Substitutions in a minibinder against a DinB family protein

The target is a DinB family protein from Actinocatenispora.

Target sequence: MTNDKIASEQQLLVRFLAGQREAYRQAVSGLDEEQARSVPSASALSLSVLIKHCIDGERTMINRIAGAEEAADPVAKWQAGWQLTDADTVPALLAKWEEVGRRTEQVLLAEPDLDRVVDIPANVRQWLPNDTAYTVRWLVLHSIEELSRHAGHADVIRESIDGAVGHGVKQQPGAAWG

Starting binder sequence: SSLFEDLLSLDSPDLRREMRQMVRFFFGDGMSFQSAVDKQLDKVDDDDDDDELPELFRELVDFFAFFGS

Modelled complex:
């Protein structure tokens, strides 16, 4: 019998975000750069570009929460996040995500009020339902939801590359559910 | 060309469908976002979509950029 302590909501959100980042690390595990950059389906998605996109998405989310500097041309920054450069190797992307993740944890663990309303410009607000306040909690929950959706995309991409399922462990013949 | 190249282009043959697919890709079906997007798309008359729909698409990309979607 363990005597588990009750985690704060901030601690739970941080743990769920970290779990999402780990899912992508597992999905790309063991691939070389050619495989990670490959586009094995009709979509334009590779594991490397999807990871890059998710890194930029988490950074943007935490910048909104922290009130940090916005890019001078956010559309151009968003578009560039879908393009791989030679510097965007798997180790470089994963190291960058670890750095972004540490900042996310620092900001969220220091946030005293998850119900704090985030300012949303009118041109963005037009695409949102009118009767919903958009709080720090909402932004983090939405980020977890989107990361989970894209983790599913990542798992299908990985399976299309080499048949790996789940956390990259191939099934053994004769296993009951293996 | 890739799907993302087409979605970023203003010459897609069915831009309304592409915009709805982008929302589904990033936000899914089960949120009121699809209804909110449909309301914005419904404001654009089919006769007027040479100019208005491409501009609305650019505004939708700005919305995605704000959330990092």
């Amino acid at each position: 019998m363990t005597n588990d302590k009750i985690a704060s909501e901030q601690q739970l959100l941080v743990r769920f975000l970290a779990g999402q980042r780990e899912a992508y690390r597992q999905a790309v595990s063991g691939l070389d750069e050619e495989q990670a950059r490959s586009v094995p389906s009709a979509s334009a998605l590779s594991l490397s570009v999807l990871i890059k996109h998710c890194i930029d998405g988490e950074r943007t989310m935490i910048n909104r929460i922290a009130g940090a500097e916005e890019a001078a041309d956010p559309v151009a920054k968003w578009q560039a996040g879908w393009q791989l450069t030679d510097a965007d190797t798997v180790p470089a992307l994963l190291a960058k995500w670890e750095e972004v993740g540490r900042r996310t944890e620092q900001v969220l663990l220091a946030e005293p009020d998850l119900d704090r309303v985030v300012d949303i410009p009118a041109n963005v607000r037009q695409w949102l339902p009118n009767d919903t306040a958009y709080t720090v909690r909402w932004l983090v929950l939405h980020s977890i939801e989107e990361l989970s959706r894209h983790a599913g995309h990542a798992d299908v991409i990985r399976e299309s590359i080499d048949g790996a399922v789940g956390h990259g462990v191939k099934q053994q013949p004769g296993a009951a559910w293996g | 060309s890739s799907l993302f190249e087409d979605l970023l282009s203003l010459d897609s043959p069915d831009l309304r469908r592409e915009m709805r697919q982008m929302v589904r890709f990033f936000f899914g079906d089960g949120m009121s976002f699809q209804s909110a997007v449909d309301k914005q798309l419904d404001k654009v008359d089919d006769d007027d979509d040479d100019d208005e729909l491409p501009e609305l698409f650019r505004e939708l990309v700005d919305f995605f950029a704000f959330f990092g979607s």

All structures and outcomes described here are computed predictions, and none has been checked by experiment.

Trial 1. The binder's Val37 (helix 3) rests against the target's Trp127, and its Val61 (helix 4) against the target's Trp78. Assume Val37Pro and Val61Glu are introduced. Is binding predicted to drop?

Result: Yes, sharply, and the binder can no longer be placed reliably. Proline may disrupt the helix, while glutamate puts a charge beside an aromatic ring.

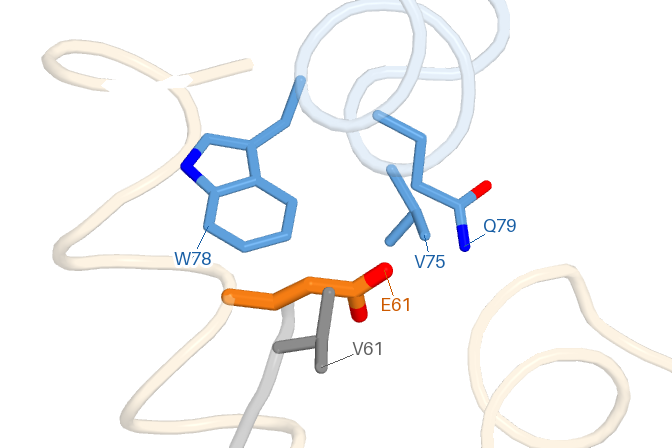
Val61Glu, overlaid on the parent's pose near target Val75, Trp78 and Gln79, with the old side chain gray, the new one orange and target residues blue. Dashes in these pictures mark polar contacts in a single prediction; the description keeps to bonds found in a majority of the models.

Trial 2. In binder helix 4, Glu59 hydrogen-bonds to the target's Gln126 and Leu60 touches its Trp127. Is this binder improved by Glu59Asp with Leu60Lys?

Result: It appears not; predicted binding worsens greatly, and the pose becomes uncertain. Lysine may spoil a hydrophobic contact, though the shorter aspartate could contribute.

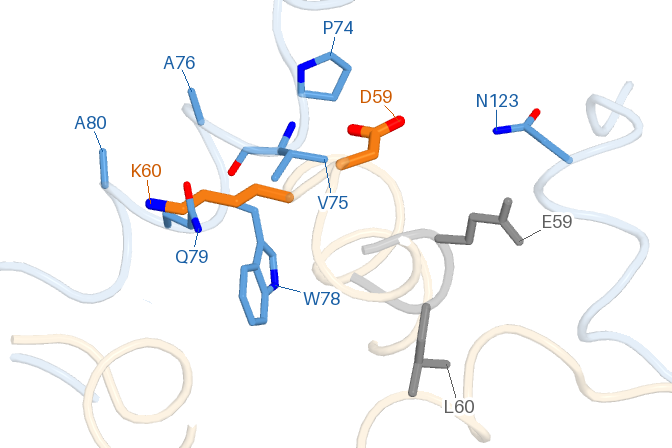
Leu60Lys and Glu59Asp, overlaid on the parent's pose, with target Val75, Trp78 and Asn123.

Trial 3. Quick sanity check on Val37Lys, at the binder valine touching the target's Trp127: predicted gain, loss, or wash?

Result: Loss. No dependable pose emerges. A long, charged side chain probably fits poorly where compact valine covers the ring.

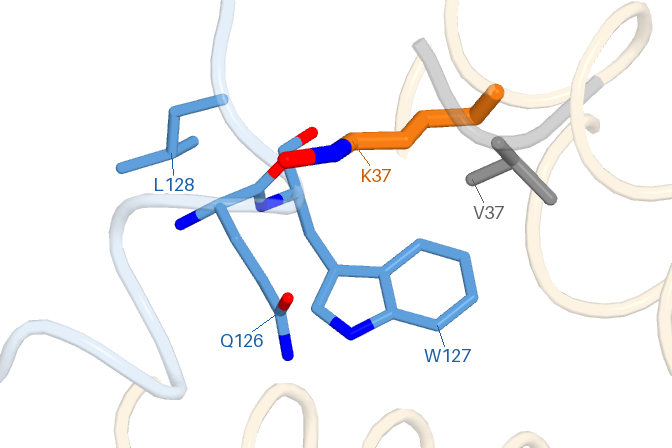
Val37Lys with target Gln126, Trp127 and Leu128.

Trial 4. The binder's Val61 contacts the target's Trp78. Would you be able to tell me whether Val61Ala damages the interface?

Result: No, predicted binding holds. Alanine touches the target's Val75 instead, so a smaller nonpolar group seems sufficient. The parent sequence, the best so far, stays unchanged.

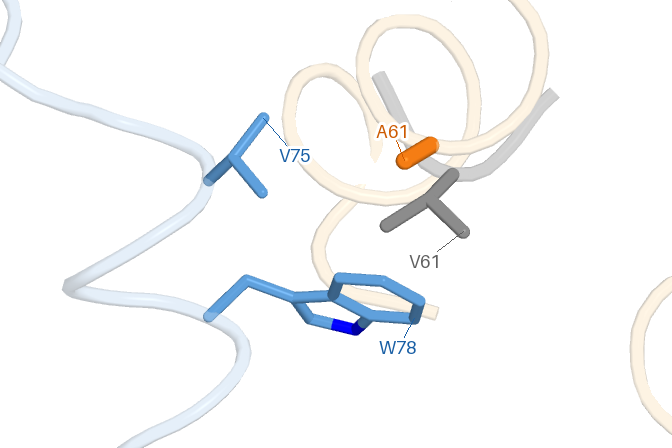
Val61Ala with target Val75 and Trp78.

Trial 5. Phe27, in binder helix 2, lies against the target's His142. Assume Phe27Ile is introduced. Is binding predicted to drop?

Result: No, it is predicted to stay level, and the substitution is not kept. Isoleucine only grazes the target's His142, Glu145, Glu146 and Arg149, suggesting that the ring contributes little.

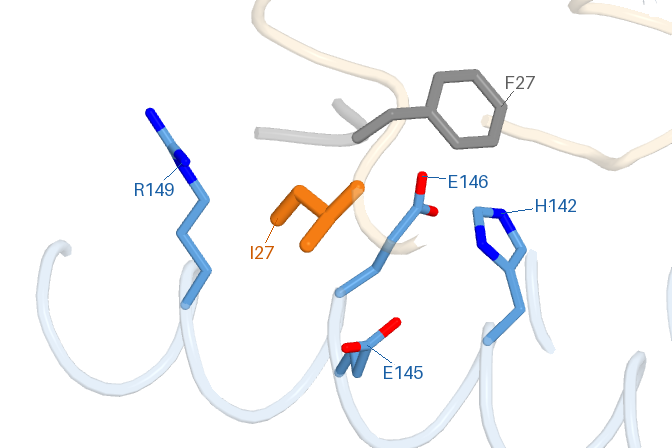
Phe27Ile with target His142, Glu145, Glu146 and Arg149.

Trial 6. The binder's loop residue Met31 has no consistent target contact, while Asp62 in helix 4 touches the target's Val75. Is this binder improved by Met31Phe with Asp62Arg?

Result: It appears not; predicted binding falls steeply, with no trustworthy pose. Added loop bulk or the reversed charge could be responsible, but the contacts do not settle it.

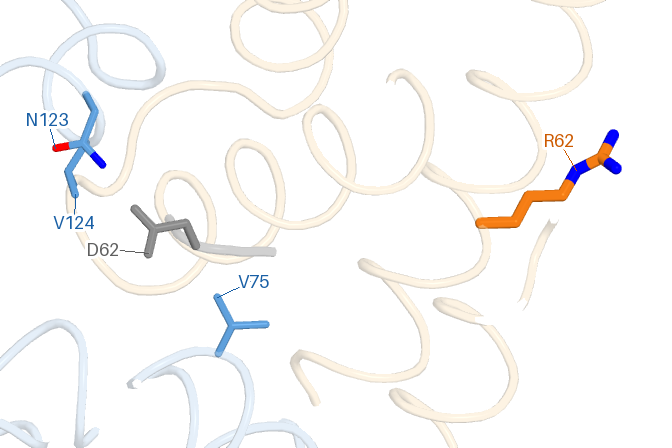
Asp62Arg, overlaid on the parent's pose, with target Val75, Asn123 and Val124.

Trial 7. In binder helix 4, Leu56 touches the target's Trp127. Phe66 contacts the target's Arg64, Ile120, Pro121 and Val124, with a backbone hydrogen bond to Arg64. Quick sanity check on Leu56Pro with Phe66Asp: predicted gain, loss, or wash?

Result: A large loss, leaving the pose unresolved. Proline may break the helix, and aspartate's charge may be unwelcome among nonpolar neighbors.

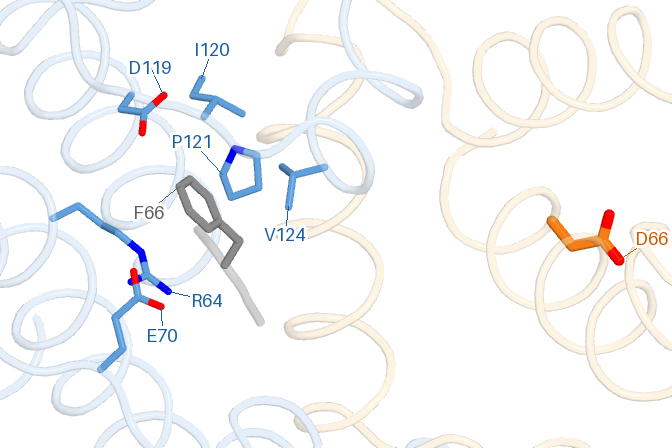
Phe66Asp, overlaid on the parent's pose, with target Arg64, Ile120, Pro121 and Val124.

Trial 8. Would you be able to tell me whether Phe66Gln alone, replacing that binder ring beside the target's Arg64, Ile120, Pro121 and Val124, damages the interface?

Result: No, it is predicted to benefit binding. Glutamine keeps the backbone bond to the target's Arg64 and touches its Pro74 and Val124. The binder's Phe26 and Phe67 also reach the target's His53 and His142, respectively. A slimmer, neutral side chain may let the binder settle better. This becomes the parent sequence.

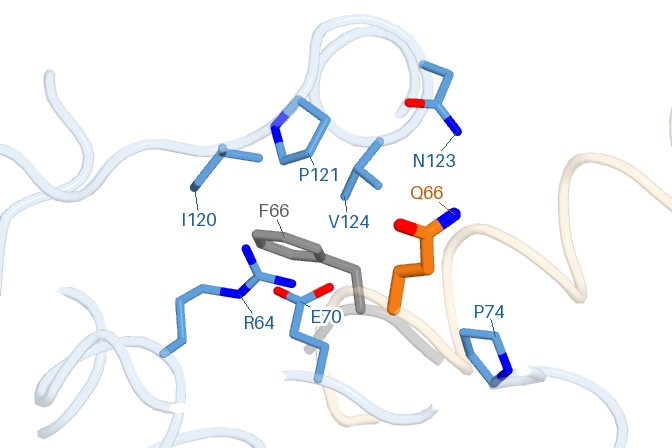
Phe66Gln with target Arg64, Pro74, Ile120, Pro121 and Val124.

Trial 9. The binder's Phe33 (helix 3) meets the target's Pro129 and Trp138, and its Phe63 (helix 4) meets the target's Val124, Trp127 and Leu128. Assume Phe33Ala and Phe63Thr are introduced. Is binding predicted to drop?

Result: Yes, heavily, and the binder's placement becomes doubtful. Removing both rings probably leaves this hydrophobic patch underfilled.

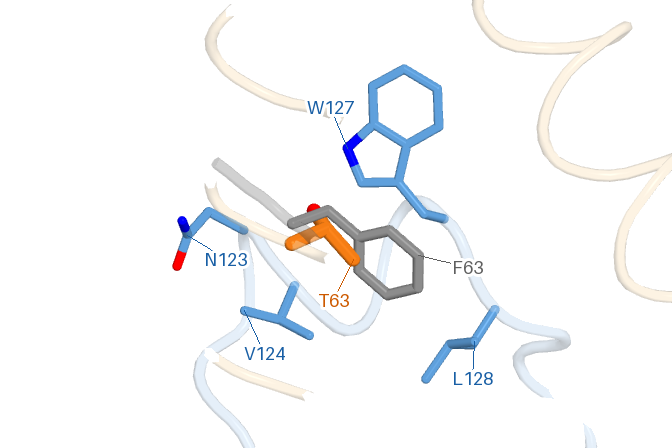
Phe63Thr with target Val124, Trp127 and Leu128.

Trial 10. Phe25, in binder helix 2, contacts the target's Leu45, His150 and His153. The binder's loop residue Gly68 skims the target's Gly57, Thr60 and Glu146. Is this binder improved by Phe25Tyr with Gly68Arg?

Result: It appears not; predicted binding is far weaker, and no reliable pose is found. There may be too little room for the hydroxyl, the arginine, or both.

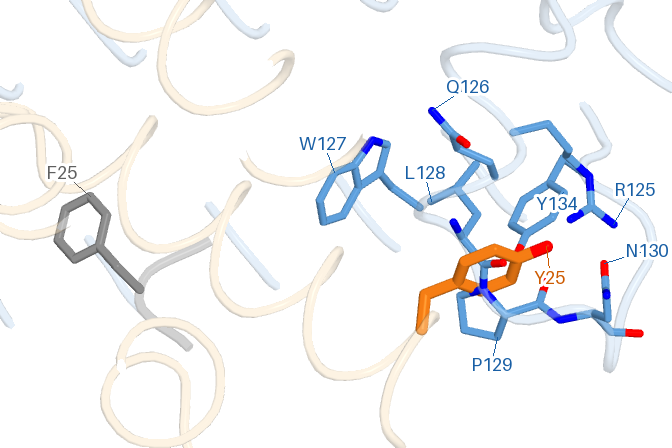
Phe25Tyr, overlaid on the parent's pose, with target Trp127, Leu128, Pro129 and Tyr134.

Trial 11. In the current parent sequence, Glu59 only brushes the target's Gln126 and Trp127. Quick sanity check on Glu59Gln: predicted gain, loss, or wash?

Result: Wash, and it is not kept. Glutamine leans on the target's Trp127, but the charge at this position seems to matter little.

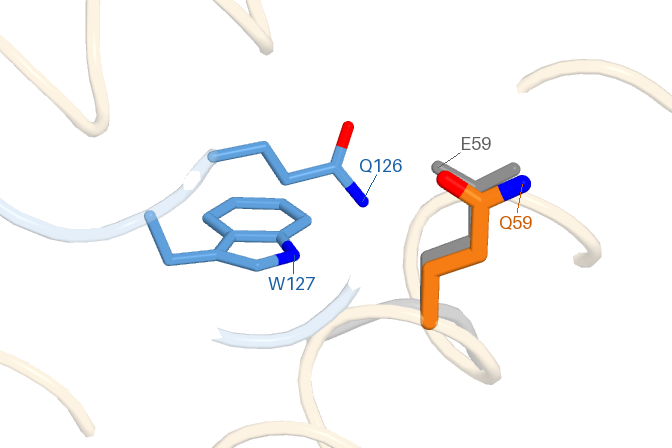
Glu59Gln with target Gln126 and Trp127.

Trial 12. Phe26, in binder helix 2, touches the target's His53, Trp78 and Trp82, and its backbone bonds to the target's Arg149. The binder's Phe63 contacts the target's Val124, Trp127 and Leu128. Would you be able to tell me whether Phe26Trp with Phe63Val damages the interface?

Result: Yes, predicted binding suffers. Tryptophan loses the target's Trp78 and Arg149, while valine no longer reaches its Leu128. One may be too large and the other too small, but their effects cannot be separated.

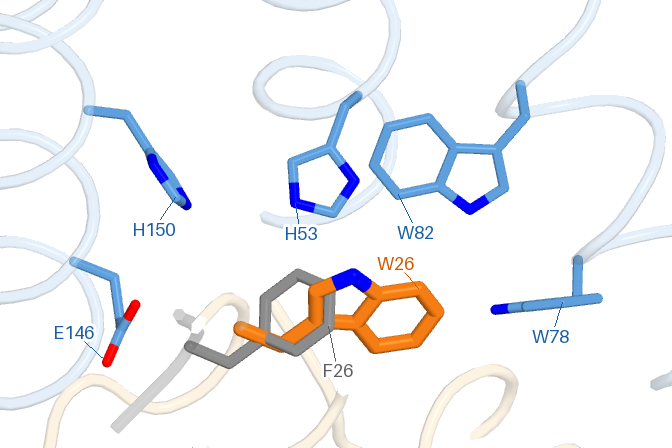
Phe26Trp with target His53, Trp78 and Trp82.

Trial 13. Ala65, in binder helix 4, nestles against the target's Pro74, Val75 and Trp78. Assume Ala65Gly is introduced. Is binding predicted to drop?

Result: Yes, it is predicted to drop. Glycine makes only glancing contact with the target's Thr60, Pro74 and Trp78. The methyl group probably fills a small hollow and steadies the helix.

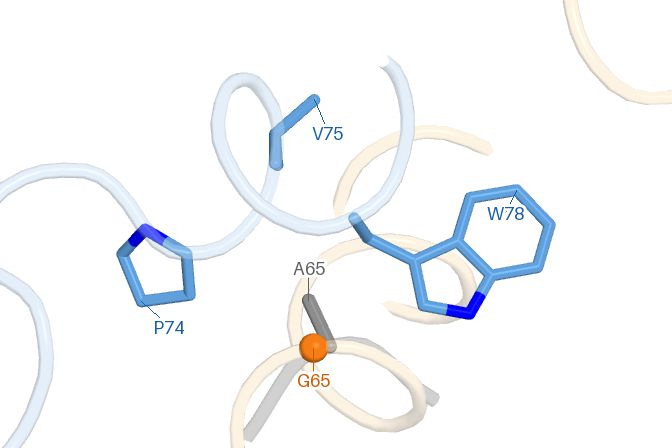
Ala65Gly with target Pro74, Val75 and Trp78.

Trial 14. The binder's Phe25 sits against the target's Leu45, His150 and His153. Its loop residue Ser32 touches the target's Pro129 and hydrogen-bonds to Asp131. Is this binder improved by Phe25Asn with Ser32Ala?

Result: It appears not; predicted binding worsens greatly. Asparagine loses all three partners and just grazes the target's Arg149. Alanine keeps the target's Pro129 but cannot form serine's bond. The missing ring is the likelier cause, though it is not tested alone.

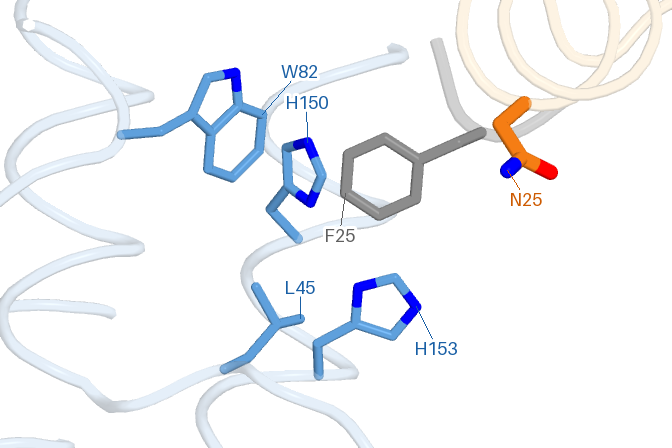
Phe25Asn with target Leu45, His150 and His153.

Trial 15. The binder's Phe33 contacts the target's Pro129 and Trp138. Quick sanity check on Phe33Tyr: predicted gain, loss, or wash?

Result: Loss. Tyrosine keeps the target's Pro129 and hydrogen-bonds to its His142, but gives up Trp138. The new bond apparently does not repay the lost aromatic contact.

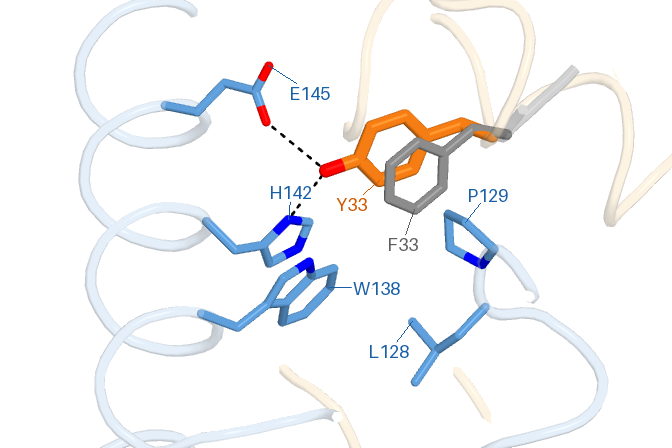
Phe33Tyr with target Pro129, Trp138 and His142.

Trial 16. Gln40, in binder helix 3, lies along the target's Trp127 and hydrogen-bonds to the backbone of its Gln126. Would you be able to tell me whether Gln40Phe damages the interface?

Result: Yes, predicted binding suffers badly. Phenylalanine still touches the target's Trp127 but cannot make the bond. The binder's Phe26, Phe27 and Ser32 also lose contacts, suggesting that glutamine helps position the whole binder.

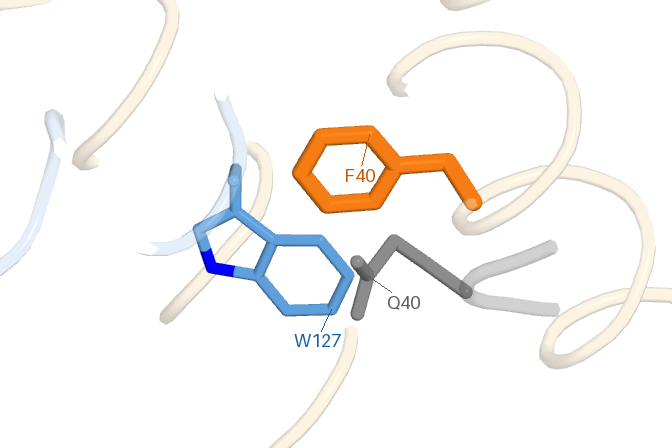
Gln40Phe beside target Trp127, with the parent overlaid on the variant's pose.

Trial 17. The binder's Ser32 touches the target's Pro129 and bonds to its Asp131, while Ala36 in binder helix 3 also touches that proline. Assume Ser32Gly and Ala36Val are introduced. Is binding predicted to drop?

Result: No, it is predicted to rise, and both are kept. Glycine loses the bond and only brushes the target's Pro129, but valine spans its Trp127 and Pro129. Better hydrophobic coverage is a plausible reason, although a more flexible loop may also help.

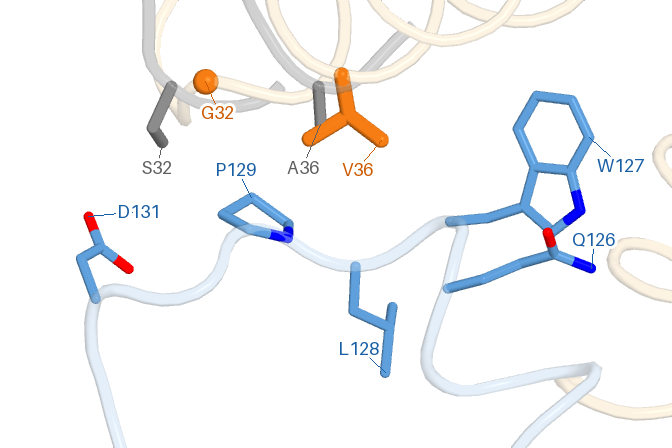
Ala36Val and Ser32Gly with target Trp127, Pro129 and Asp131.

The best design overall carries Ser32Gly, Ala36Val and Phe66Gln. It has a confidently modelled interface and is predicted to bind far better than the starting binder.

Final binder sequence: SSLFEDLLSLDSPDLRREMRQMVRFFFGDGMGFQSVVDKQLDKVDDDDDDDELPELFRELVDFFAQFGS

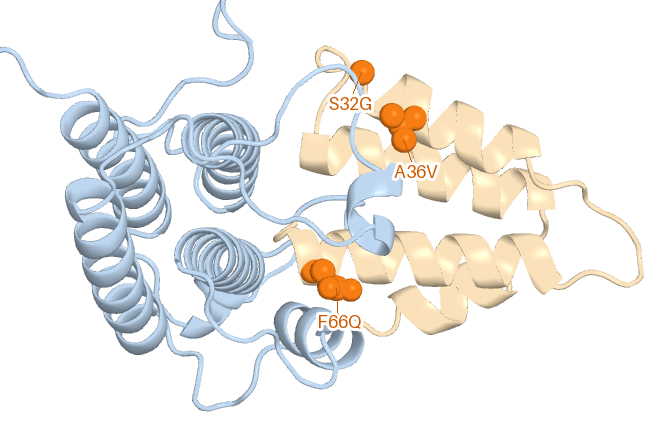
The final complex, with the target pale blue, the binder pale orange and side chains that differ from the start as orange spheres.

The predictions favor a largely hydrophobic binding face. Around the target's Trp127, they favor aliphatic side chains at binder positions 36, 37, 56 and 60, plus Gln40 bonded to the target's backbone. Binder Phe33, Phe63 and Phe67 cover the target's neighboring patch of Val124, Leu128, Pro129 and Trp138. Binder Phe25 meets the target's Leu45, His150 and His153, while Phe26 and Ala65 lie against the target's Trp78. Neutral glutamine is preferred to phenylalanine at binder position 66, and positions 27, 59 and 61 tolerate the conservative changes tried.

The predictions argue against lysine at binder position 37, tyrosine at 33, phenylalanine at 40 and glycine at 65. They also discourage helix prolines, new charges at hydrophobic contacts and resizing the rings at 25, 26 and 63, though that evidence comes from paired substitutions and is less certain.